The target was DNA-directed RNA polymerase subunit H from Archaea.

Target sequence: MMGHQWVPKHRLMKEDEVLALLAKYGIRKNQLPKMLDGDPMAMLVGAKPGDVIEITRVRETSGENKYYRVVVRSLME

Starting nanobody, numbered sequentially along the chain: EVQLLESGGGLVQAGDSLRLSCAASGRTSSIYNVGWFRQAPGKEREFVAAIRWSDGNSYYADSVKGRFTISRDNAKNTVYLQMNSLKPEDTAIYYCAAFVPDSGSGGGNRGGELYWGQGTQVTVSS

Structure prediction before any mutation:
């Protein structure tokens, strides 16, 4: 049964999908909100600096919303 | 195409131990990492621990280091969370999650999706 779960969905975007996203909104990758490569979610999905994670949050009143975060290198180990 | 089923939750007292299981089925050979998250009433879901499917390399949230241990049994397609020295603040629904890279990704295998289980309740009374 495929369905919308109450938890946010996380998807590691392919490179061509990221390029299309940036072109659609006329922005550069460095204008996206950041996630450190040491963030537990980034580590879980195997994301490297430069990768983009798509987060889909579904709310009962406002519907489905997509958020994007670019993974960046952590300054501390 | 991966299904996850958590088990092992229950009601315990502070100081007790519990062992949670996350049984994976479906295309389990494609799993890259498995993690545990938890969600207390009125709070956001938070990371607990994760393990790499292939080599067992693991990492933990600071709040559980030294008390919780994640492990895997690849023959049974199961990940475990051993929870020792439980505290009332550990009370939550515990979810497992598995990251599966997109099949067909090339040498820069960058796509993928996170699959979630249904959760198991852990309640720690003082």
């Amino acid at each position: 049964m495929m369905g919308h779960q109450w938890v946010p969905k996380h998807r590691l975007m392919k490179e061509d999908e990221v390029l299309a996203l940036l072109a659609k909104y006329g922005i550069r990758k460095n204008q996206l909100p950041k996630m450190l490569d040491g963030d537990p979610m980034a580590m879980l999905v195997g994301a490297k600096p430069g990768d983009v994670i798509e987060i889909t949050r579904v709310r009962e009143t406002s519907g489905e919303n997509k958020y994007y975060r670019v993974v960046v290198r952590s300054l501390m180990e | 195409e991966v299904q996850l089923l958590e088990s092992g939750g229950g009601l315990v007292q502070a100081g007790d131990s519990l062992r949670l299981s996350c049984a994976a089925s479906g295309r389990t050979s494609s799993i890259y990492n498995v993690g545990w998250f938890r969600q207390a009433p009125g709070k956001e879901r938070e990371f607990v621990a994760a393990i790499r499917w292939s080599d067992g390399n693991s990492y933990y949230a600071d709040s559980v280091k030294g008390r919780f241990t994640i492990s895997r049994d690849n023959a049974k397609n199961t990940v475990y969370l051993q929870m020792n020295s439980l505290k009332p603040e550990d009370t939550a629904i515990y979810y497992c999650a598995a990251f599966v890279p997109d099949s067909g990704s090339g040498g820069g295998n960058r796509g993928g999706e996170l699959y979630w289980g249904q959760g198991t309740q852990v309640t720690v009374s003082s």

All structures and binding outcomes here came from computed predictions, and none was measured.

## Round 1: A50M, L114I

A50M and L114I left the binder's predicted grip on the target about the same. In CDR2, Ala50 had only grazed target Leu44, whereas the longer methionine lay against Met43 and Leu44. In CDR3, Ile114 kept nonpolar contact with target His10 and Leu44 and traded Met41 for Val45, but lacked the leucine's backbone hydrogen bond to His10. Binder Phe99 gained contact with Leu44, while binder Tyr59 lost its hold on Pro40 and its hydrogen bond to the Leu44 backbone. Gains and losses may have cancelled, and the starting design remained the running best.

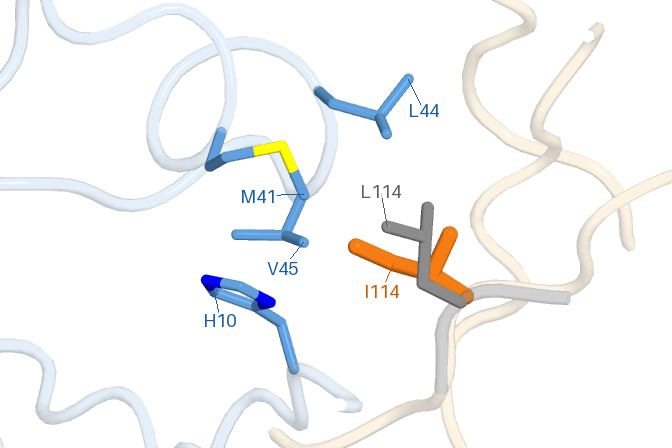
L114I beside target His10, Met41, Leu44 and Val45, with the old side chain in gray, the new one in orange and target residues in blue. These views use one predicted model apiece and draw its polar contacts as dashes; the description keeps to bonds found in a majority of the models.

## Round 2: F99M, R110H

With F99M and R110H, both in CDR3, predicted binding worsened sharply. Binder Phe99 had rested against target Leu12 and Val45, and Arg110 had formed a salt bridge with target Asp51. Histidine is shorter than arginine and mostly uncharged, so it would be a poor partner for that acid. The variant could not be placed reliably on the target, however, so neither mutation could be singled out.

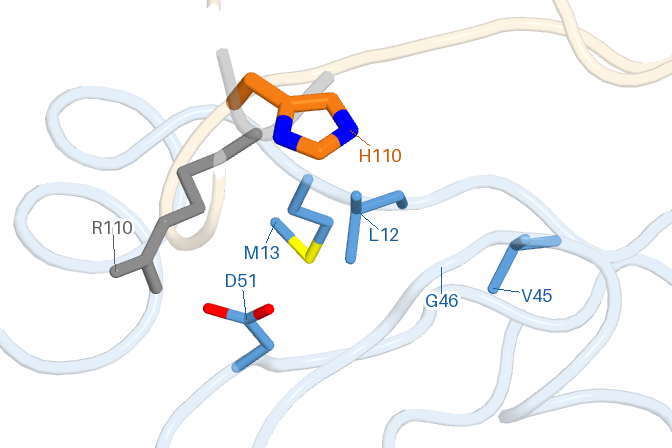
R110H with target Leu12, Met13, Val45, Gly46 and Asp51.

## Round 3: A50M, R110K

Carrying A50M and R110K, the binder was expected to bind about as readily as before. Lysine, long and positive like arginine, preserved the salt bridge to target Asp51. Binder Met50 again reached target Met43 and Leu44, and binder Tyr59 again lost its hydrogen bonds to the Pro40 and Leu44 backbone. That repetition suggested the methionine was competing with the tyrosine for space. The running best did not change.

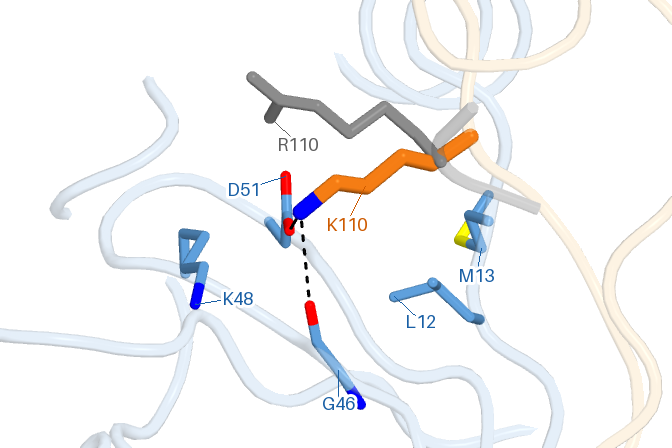
R110K with target Leu12, Met13, Gly46, Lys48 and Asp51.

## Round 4: G111R, L114Q

After G111R and L114Q, computed binding fell far below that of the running best. Binder Gly111 had skimmed target Leu12, Met13 and Lys14, where an arginine would add bulk and a positive charge near the lysine. Binder Leu114 had nestled against target His10, Met41 and Leu44, a largely nonpolar site less suited to glutamine. Either could have mattered, and no dependable complex emerged to tell them apart.

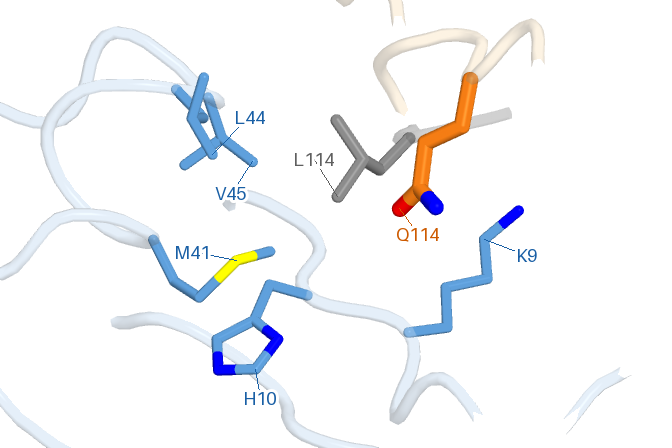
L114Q with target Lys9, His10, Met41, Leu44 and Val45.

## Round 5: N33E, S105L, R110V

The binder with N33E, S105L and R110V was predicted to bind much less avidly than the running best. Asn33 in CDR1 had hydrogen-bonded to the backbone of target Met43 and Leu44. Glutamate cannot donate such bonds, and valine could not continue Arg110's salt bridge to target Asp51. Binder Ser105 had made no lasting contact. The variant's position was too uncertain to confirm either explanation.

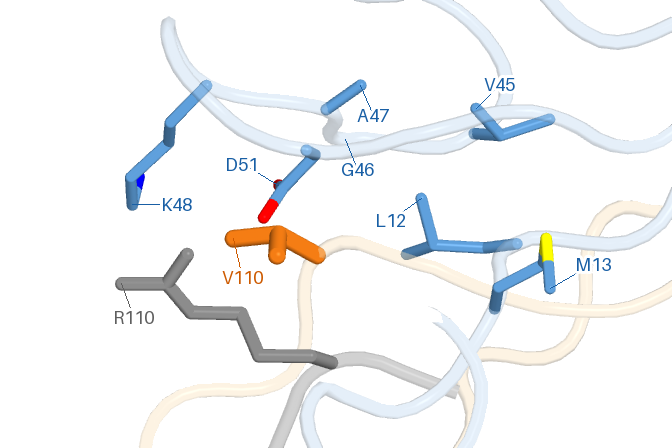
R110V laid onto the earlier design's pose, with target Leu12, Met13, Val45, Gly46, Ala47, Lys48 and Asp51.

## Round 6: A50M, F99G

A50M and F99G made the binder stickier toward the target in the prediction. Met50 covered target Pro40, Met43 and Leu44, again with the loss of binder Tyr59's backbone hydrogen bonds. Gly99 gave up the phenylalanine's contact with target Leu12 and only brushed Leu44 and Val45, but binder Tyr32 now settled against Val45 and Gly46. Binder Asp102 also came near the like-charged target Glu17.

Since A50M had brought no gain with other partners, removing the ring may have let the loops seat better, although F99G was not tested alone. Both mutations entered the running best.

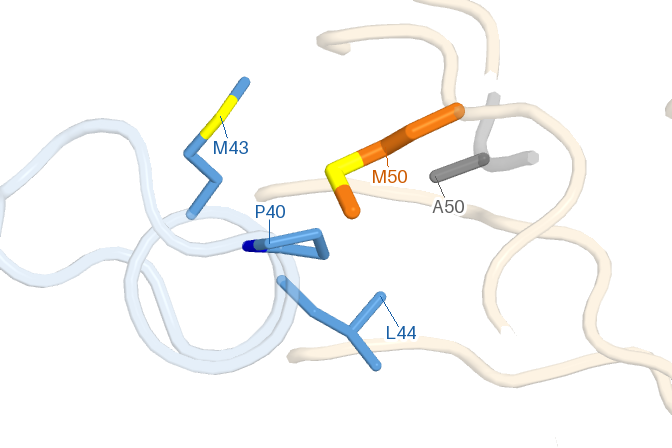
A50M with target Pro40, Met43 and Leu44.

## Round 7: Y32L, G106W, R110K

For Y32L, G106W and R110K, modelled binding worsened greatly. Binder Leu32 made only glancing contact where the tyrosine had lain against target Val45 and Gly46. Lys110 lost the arginine's salt bridge to target Asp51 and its hydrogen bond to the Gly46 backbone, and binder Asn109 lost its bond to the Asp16 backbone. Neither glycine nor tryptophan at binder position 106 held a contact, but such a bulky replacement could have altered the shape of CDR3. The variant was dropped.

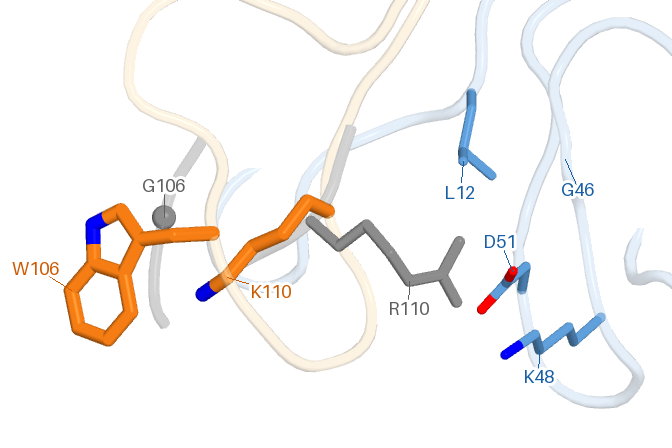
R110K and G106W with target Leu12, Gly46, Lys48 and Asp51.

## Round 8: S105Q, E113D

With S105Q and E113D in CDR3, the binder was expected to bind far less readily. Ser105 had lightly touched target Lys14 and the glutamine did not, while Asp113 edged toward target Arg11 where the glutamate had held no contact. These small differences did not explain so large a fall. Elsewhere, binder Tyr32 left target Val45 and binder Asn109 lost its hydrogen bond to the Asp16 backbone, suggesting an indirect shift of the loops.

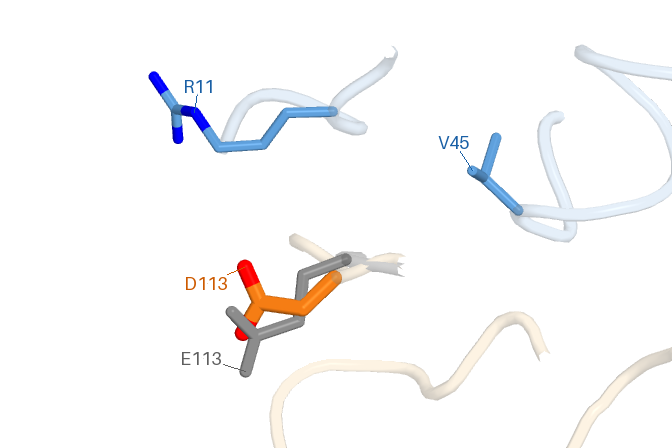
E113D with target Arg11 and Val45.

## Round 9: Y32L, N109T, R110Y

Y32L, N109T and R110Y sent predicted binding well below that of the running best. Binder Asn109 had leaned on target Lys14 and hydrogen-bonded to the backbone of Glu15 and Asp16, as well as to the Asp16 side chain. A short, branched threonine would struggle to copy this arrangement. Tyr110 removed the charge paired with target Asp51, and Leu32 replaced the ring beside Val45 and Gly46. With no trustworthy complex, their shares of the loss were unknown.

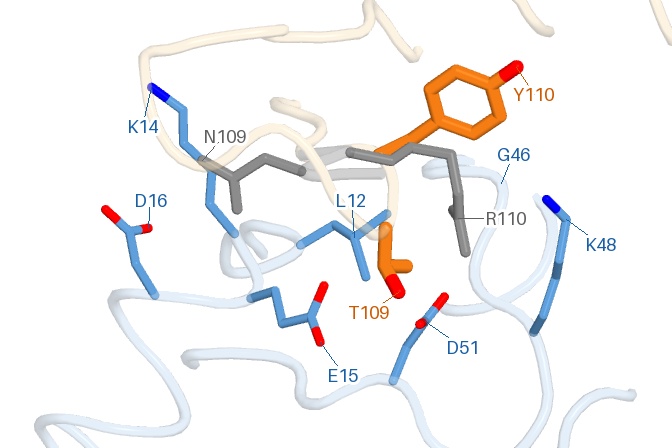
R110Y and N109T with target Leu12, Lys14, Glu15, Asp16, Gly46, Lys48 and Asp51.

## Round 10: G35S, L114Q

The binder with G35S and L114Q was predicted to bind about as avidly as the running best, which stayed in place. Ser35 in CDR1, like the glycine, just reached target Leu44. Gln114 kept contact with Leu44 and lost Val45, but gained a hydrogen bond to the backbone of target His10. That bond may have offset the lost nonpolar contacts, which included binder Phe37 with Leu44 and Met50 with Pro40. Glutamine's acceptability here cast suspicion on G111R in round 4, though the surrounding design differed.

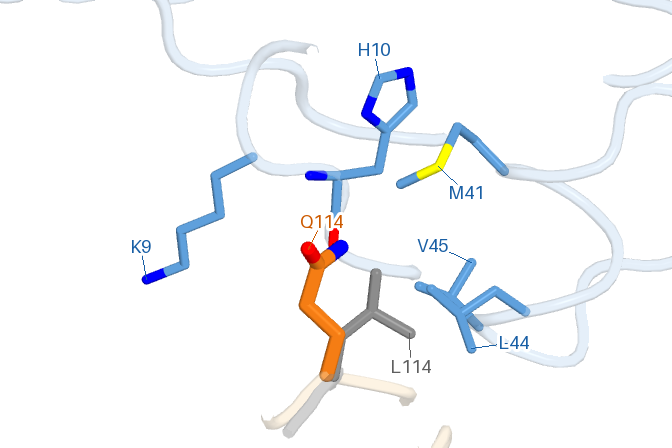
L114Q with target Lys9, His10, Met41, Leu44 and Val45.

## Round 11: D102N, S103R

D102N and S103R rendered the binder much less sticky in the model. Binder Asp102 had formed salt bridges with target Arg11 and Lys14, which neutral asparagine could not retain. Ser103 had hydrogen-bonded to Lys14 through its backbone, whereas the arginine scarcely met that residue. Binder Asn109 also lost its bond to the target Asp16 backbone. Removing an acid and adding a base beside positive target residues probably worked against this stretch of CDR3.

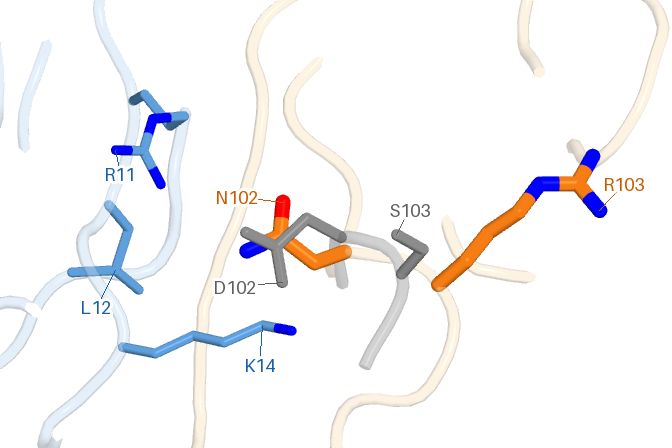
D102N and S103R with target Arg11, Leu12 and Lys14.

## Round 12: R110K, L114I

With R110K and L114I, predicted binding improved. Binder Lys110 gave up the salt bridge to target Asp51 and the hydrogen bond to the Gly46 backbone, and sat near the like-charged Lys48. Ile114 lay against target Leu44 and Val45, just as the leucine had. The contacts did not account for the gain, though a better fit of the branched isoleucine was possible. The result did show that the Asp51 bridge was dispensable in this design. Both mutations joined the running best.

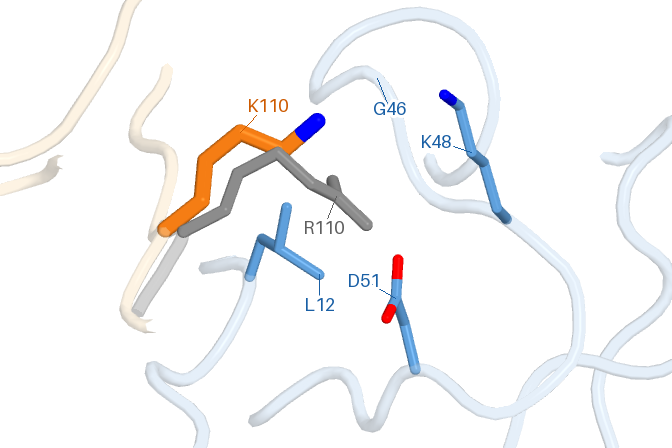
R110K with target Leu12, Gly46, Lys48 and Asp51.

## Round 13: Y59I, G108K

Given Y59I and G108K, the binder was expected to bind much as before. Ile59 in CDR2 took over the tyrosine's nonpolar contact with target Met43, so a ring seemed unnecessary there. Lys108, like the glycine, only skirted target Glu15. Binder Ile114 and Trp116 gained contact with target Met41, while binder Asp102 lost its bridge to Arg11 and its contact with Lys14, but also moved away from Glu17. The changes apparently balanced, and neither mutation was kept.

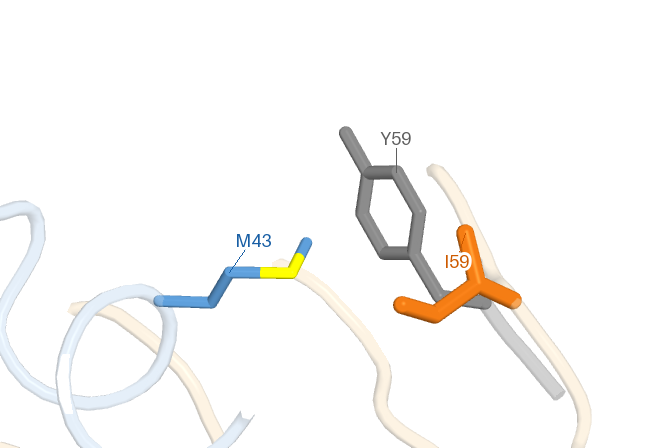
Y59I with target Met43.

## Round 14: N109R, G112E

After N109R and G112E, computed binding deteriorated steeply against the running best. Binder Asn109 had bonded to the backbone of target Glu15 and Asp16, and arginine was probably too long to do the same, despite a charge that suited those acids. Binder Gly112 had paired backbone to backbone with target Leu12, where a charged side chain might be hard to accommodate. Both ideas remained inferences, as the variant found no convincing position on the target.

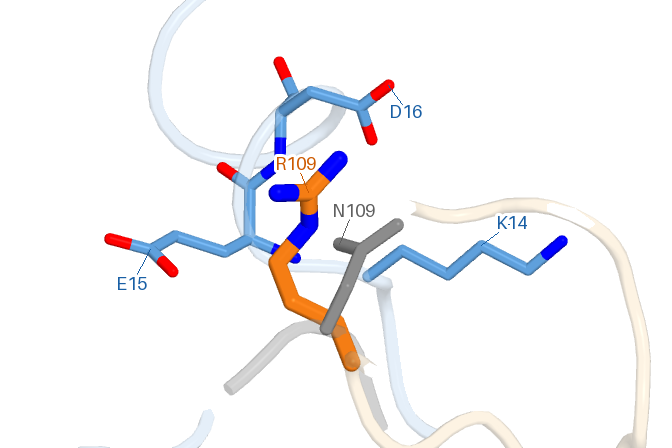
N109R with target Lys14, Glu15 and Asp16.

## Round 15: Y32L, P101L, D102E

The binder with Y32L, P101L and D102E was predicted to bind more avidly than the running best, and replaced it. Leu32 kept contact with target Val45 but not Gly46. Glu102 preserved the aspartate's salt bridge to target Arg11, its contact with Lys14 and its proximity to Glu17. Binder position 101 held no contact as either proline or leucine.

Binder Ile114 and Trp116 now reached target Met41. Releasing the proline's constraint or lengthening the acid may have helped CDR3 settle, but no mutation was isolated. With Y32L and R110K both now accepted, G106W became the likeliest cause of the fall in round 7.

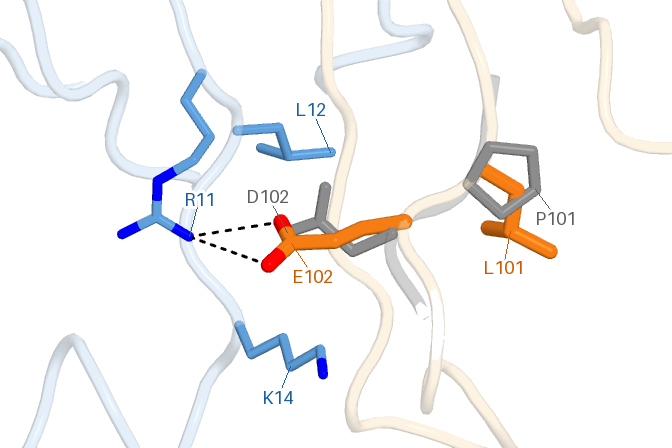
D102E and P101L with target Arg11, Leu12 and Lys14.

## Round 16: N33F, N109Q

N33F and N109Q left the binder far less sticky by prediction. Each replaced an asparagine that had bonded to the target's backbone, Asn33 at Met43 and Leu44 and Asn109 at Glu15 and Asp16. Phenylalanine has no polar group for that job, and glutamine carries its amide one carbon farther out. No reliable complex was obtained, so the damage could not be divided between them.

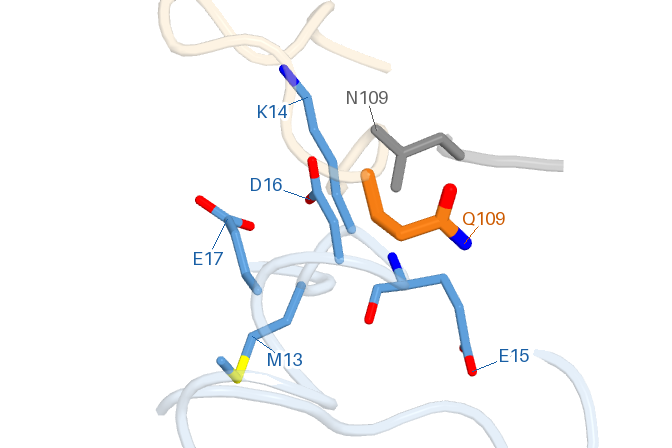
N109Q laid onto the earlier design's pose, with target Met13, Lys14, Glu15, Asp16 and Glu17.

## Round 17: S103D, N109Q, G112N

With S103D, N109Q and G112N, modelled binding worsened severely. Binder Gln109 lost the asparagine's hydrogen bonds to target Glu15 and Asp16, and Asp103 lost the serine's backbone bond to Lys14. Binder Glu102 parted from target Arg11 and Lys14, and Leu32 from Val45.

There were gains too. Asn112 kept the backbone pairing with target Leu12 and bonded to the Val45 backbone, binder Gly111 also paired with Leu12, and Glu113 formed a salt bridge with target Lys9. These apparently could not make up for the loosened hold around target Lys14 to Asp16.

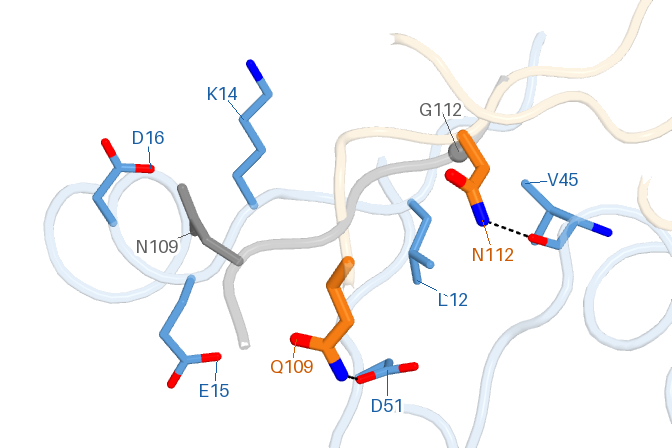
G112N and N109Q with target Leu12, Lys14, Glu15, Asp16, Val45 and Asp51.

## Round 18: N33V, G99Q, K110D

Bearing N33V, G99Q and K110D, the binder was expected to bind much less readily. Valine could not supply Asn33's hydrogen bonds to the backbone of target Met43 and Leu44. Gln99 put a polar side chain beside the nonpolar Leu44 and Val45. Lys110 had only brushed target Leu12 to Lys14, but aspartate reversed the charge at a position that had once paired with Asp51. All were plausible liabilities, and the placement was too doubtful to choose among them.

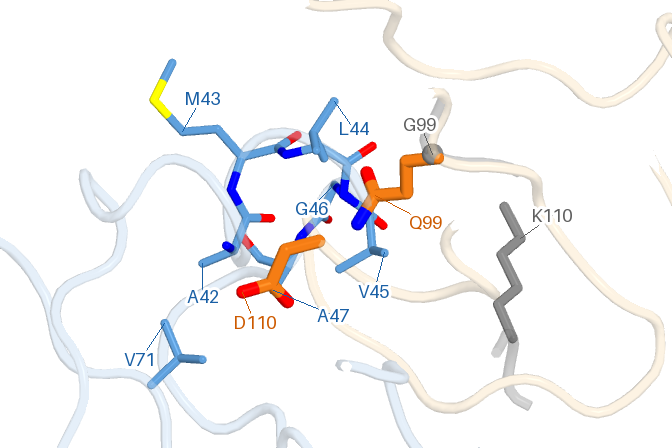
K110D and G99Q laid onto the earlier design's pose, with target Ala42, Met43, Leu44, Val45, Gly46, Ala47 and Val71.

## Round 19: G35L, G108D

Under G35L and G108D, predicted binding dropped far below that of the running best. Binder Gly35 had sat just within reach of target Leu44, and leucine may have overfilled a space that accepted serine. Binder Gly108 had bordered target Glu15, which could repel aspartate although lysine had been tolerated. The model offered no dependable complex to check either reading.

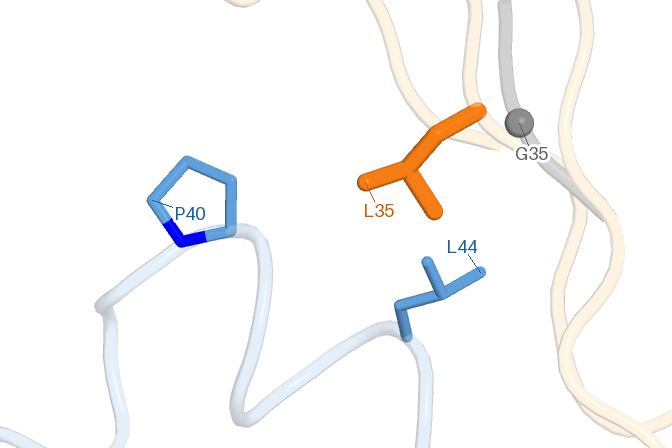
G35L with target Pro40 and Leu44.

## The best design

The overall best came from round 15 and carried Y32L, A50M, F99G, P101L, D102E, R110K and L114I. It had a confidently modelled interface and was predicted to bind far better than the starting nanobody.

Final sequence: EVQLLESGGGLVQAGDSLRLSCAASGRTSSILNVGWFRQAPGKEREFVAMIRWSDGNSYYADSVKGRFTISRDNAKNTVYLQMNSLKPEDTAIYYCAAGVLESGSGGGNKGGEIYWGQGTQVTVSS

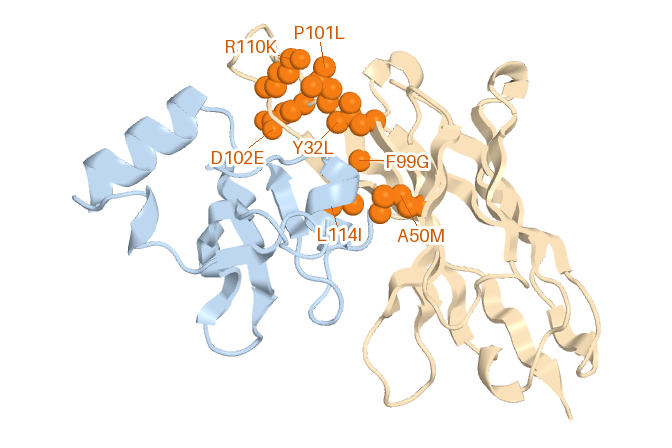
The whole final complex, with the target in pale blue, the binder in pale orange and the side chains that differ from the start as orange spheres.

## What this target wants

The predictions favored nonpolar cover for the target's helical patch of Pro40, Met41, Met43, Leu44 and Val45. Binder Leu32, Met50, Tyr59 and Ile114 supplied it, together with framework Phe37, Phe47 and Trp116, while Arg45 and Trp116 met target Val7. Isoleucine was tolerated at binder position 59 and glutamine at 114. Small residues suited the spaces nearby, with glycine at 99 and glycine or serine at 35.

They also favored keeping the binder's polar anchors: Asn33 against the backbone of target Met43 and Leu44, and Asn109 against Glu15 and Asp16. Every variant replacing either fared far worse, though each carried other mutations. An acid at binder position 102 suited target Arg11 and Lys14, supported by the backbone bonds of Ser103 to Lys14 and Gly112 to Leu12. Position 110 did best as lysine or arginine, even though its salt bridge to target Asp51 was optional.

The predictions argued against neutralizing binder position 102, placing a base at 103 or an acid at 108, and adding bulk at 35 or at CDR3 glycines 106, 111 and 112. Because mutations always came in groups, these cautions applied most firmly to the combinations tried.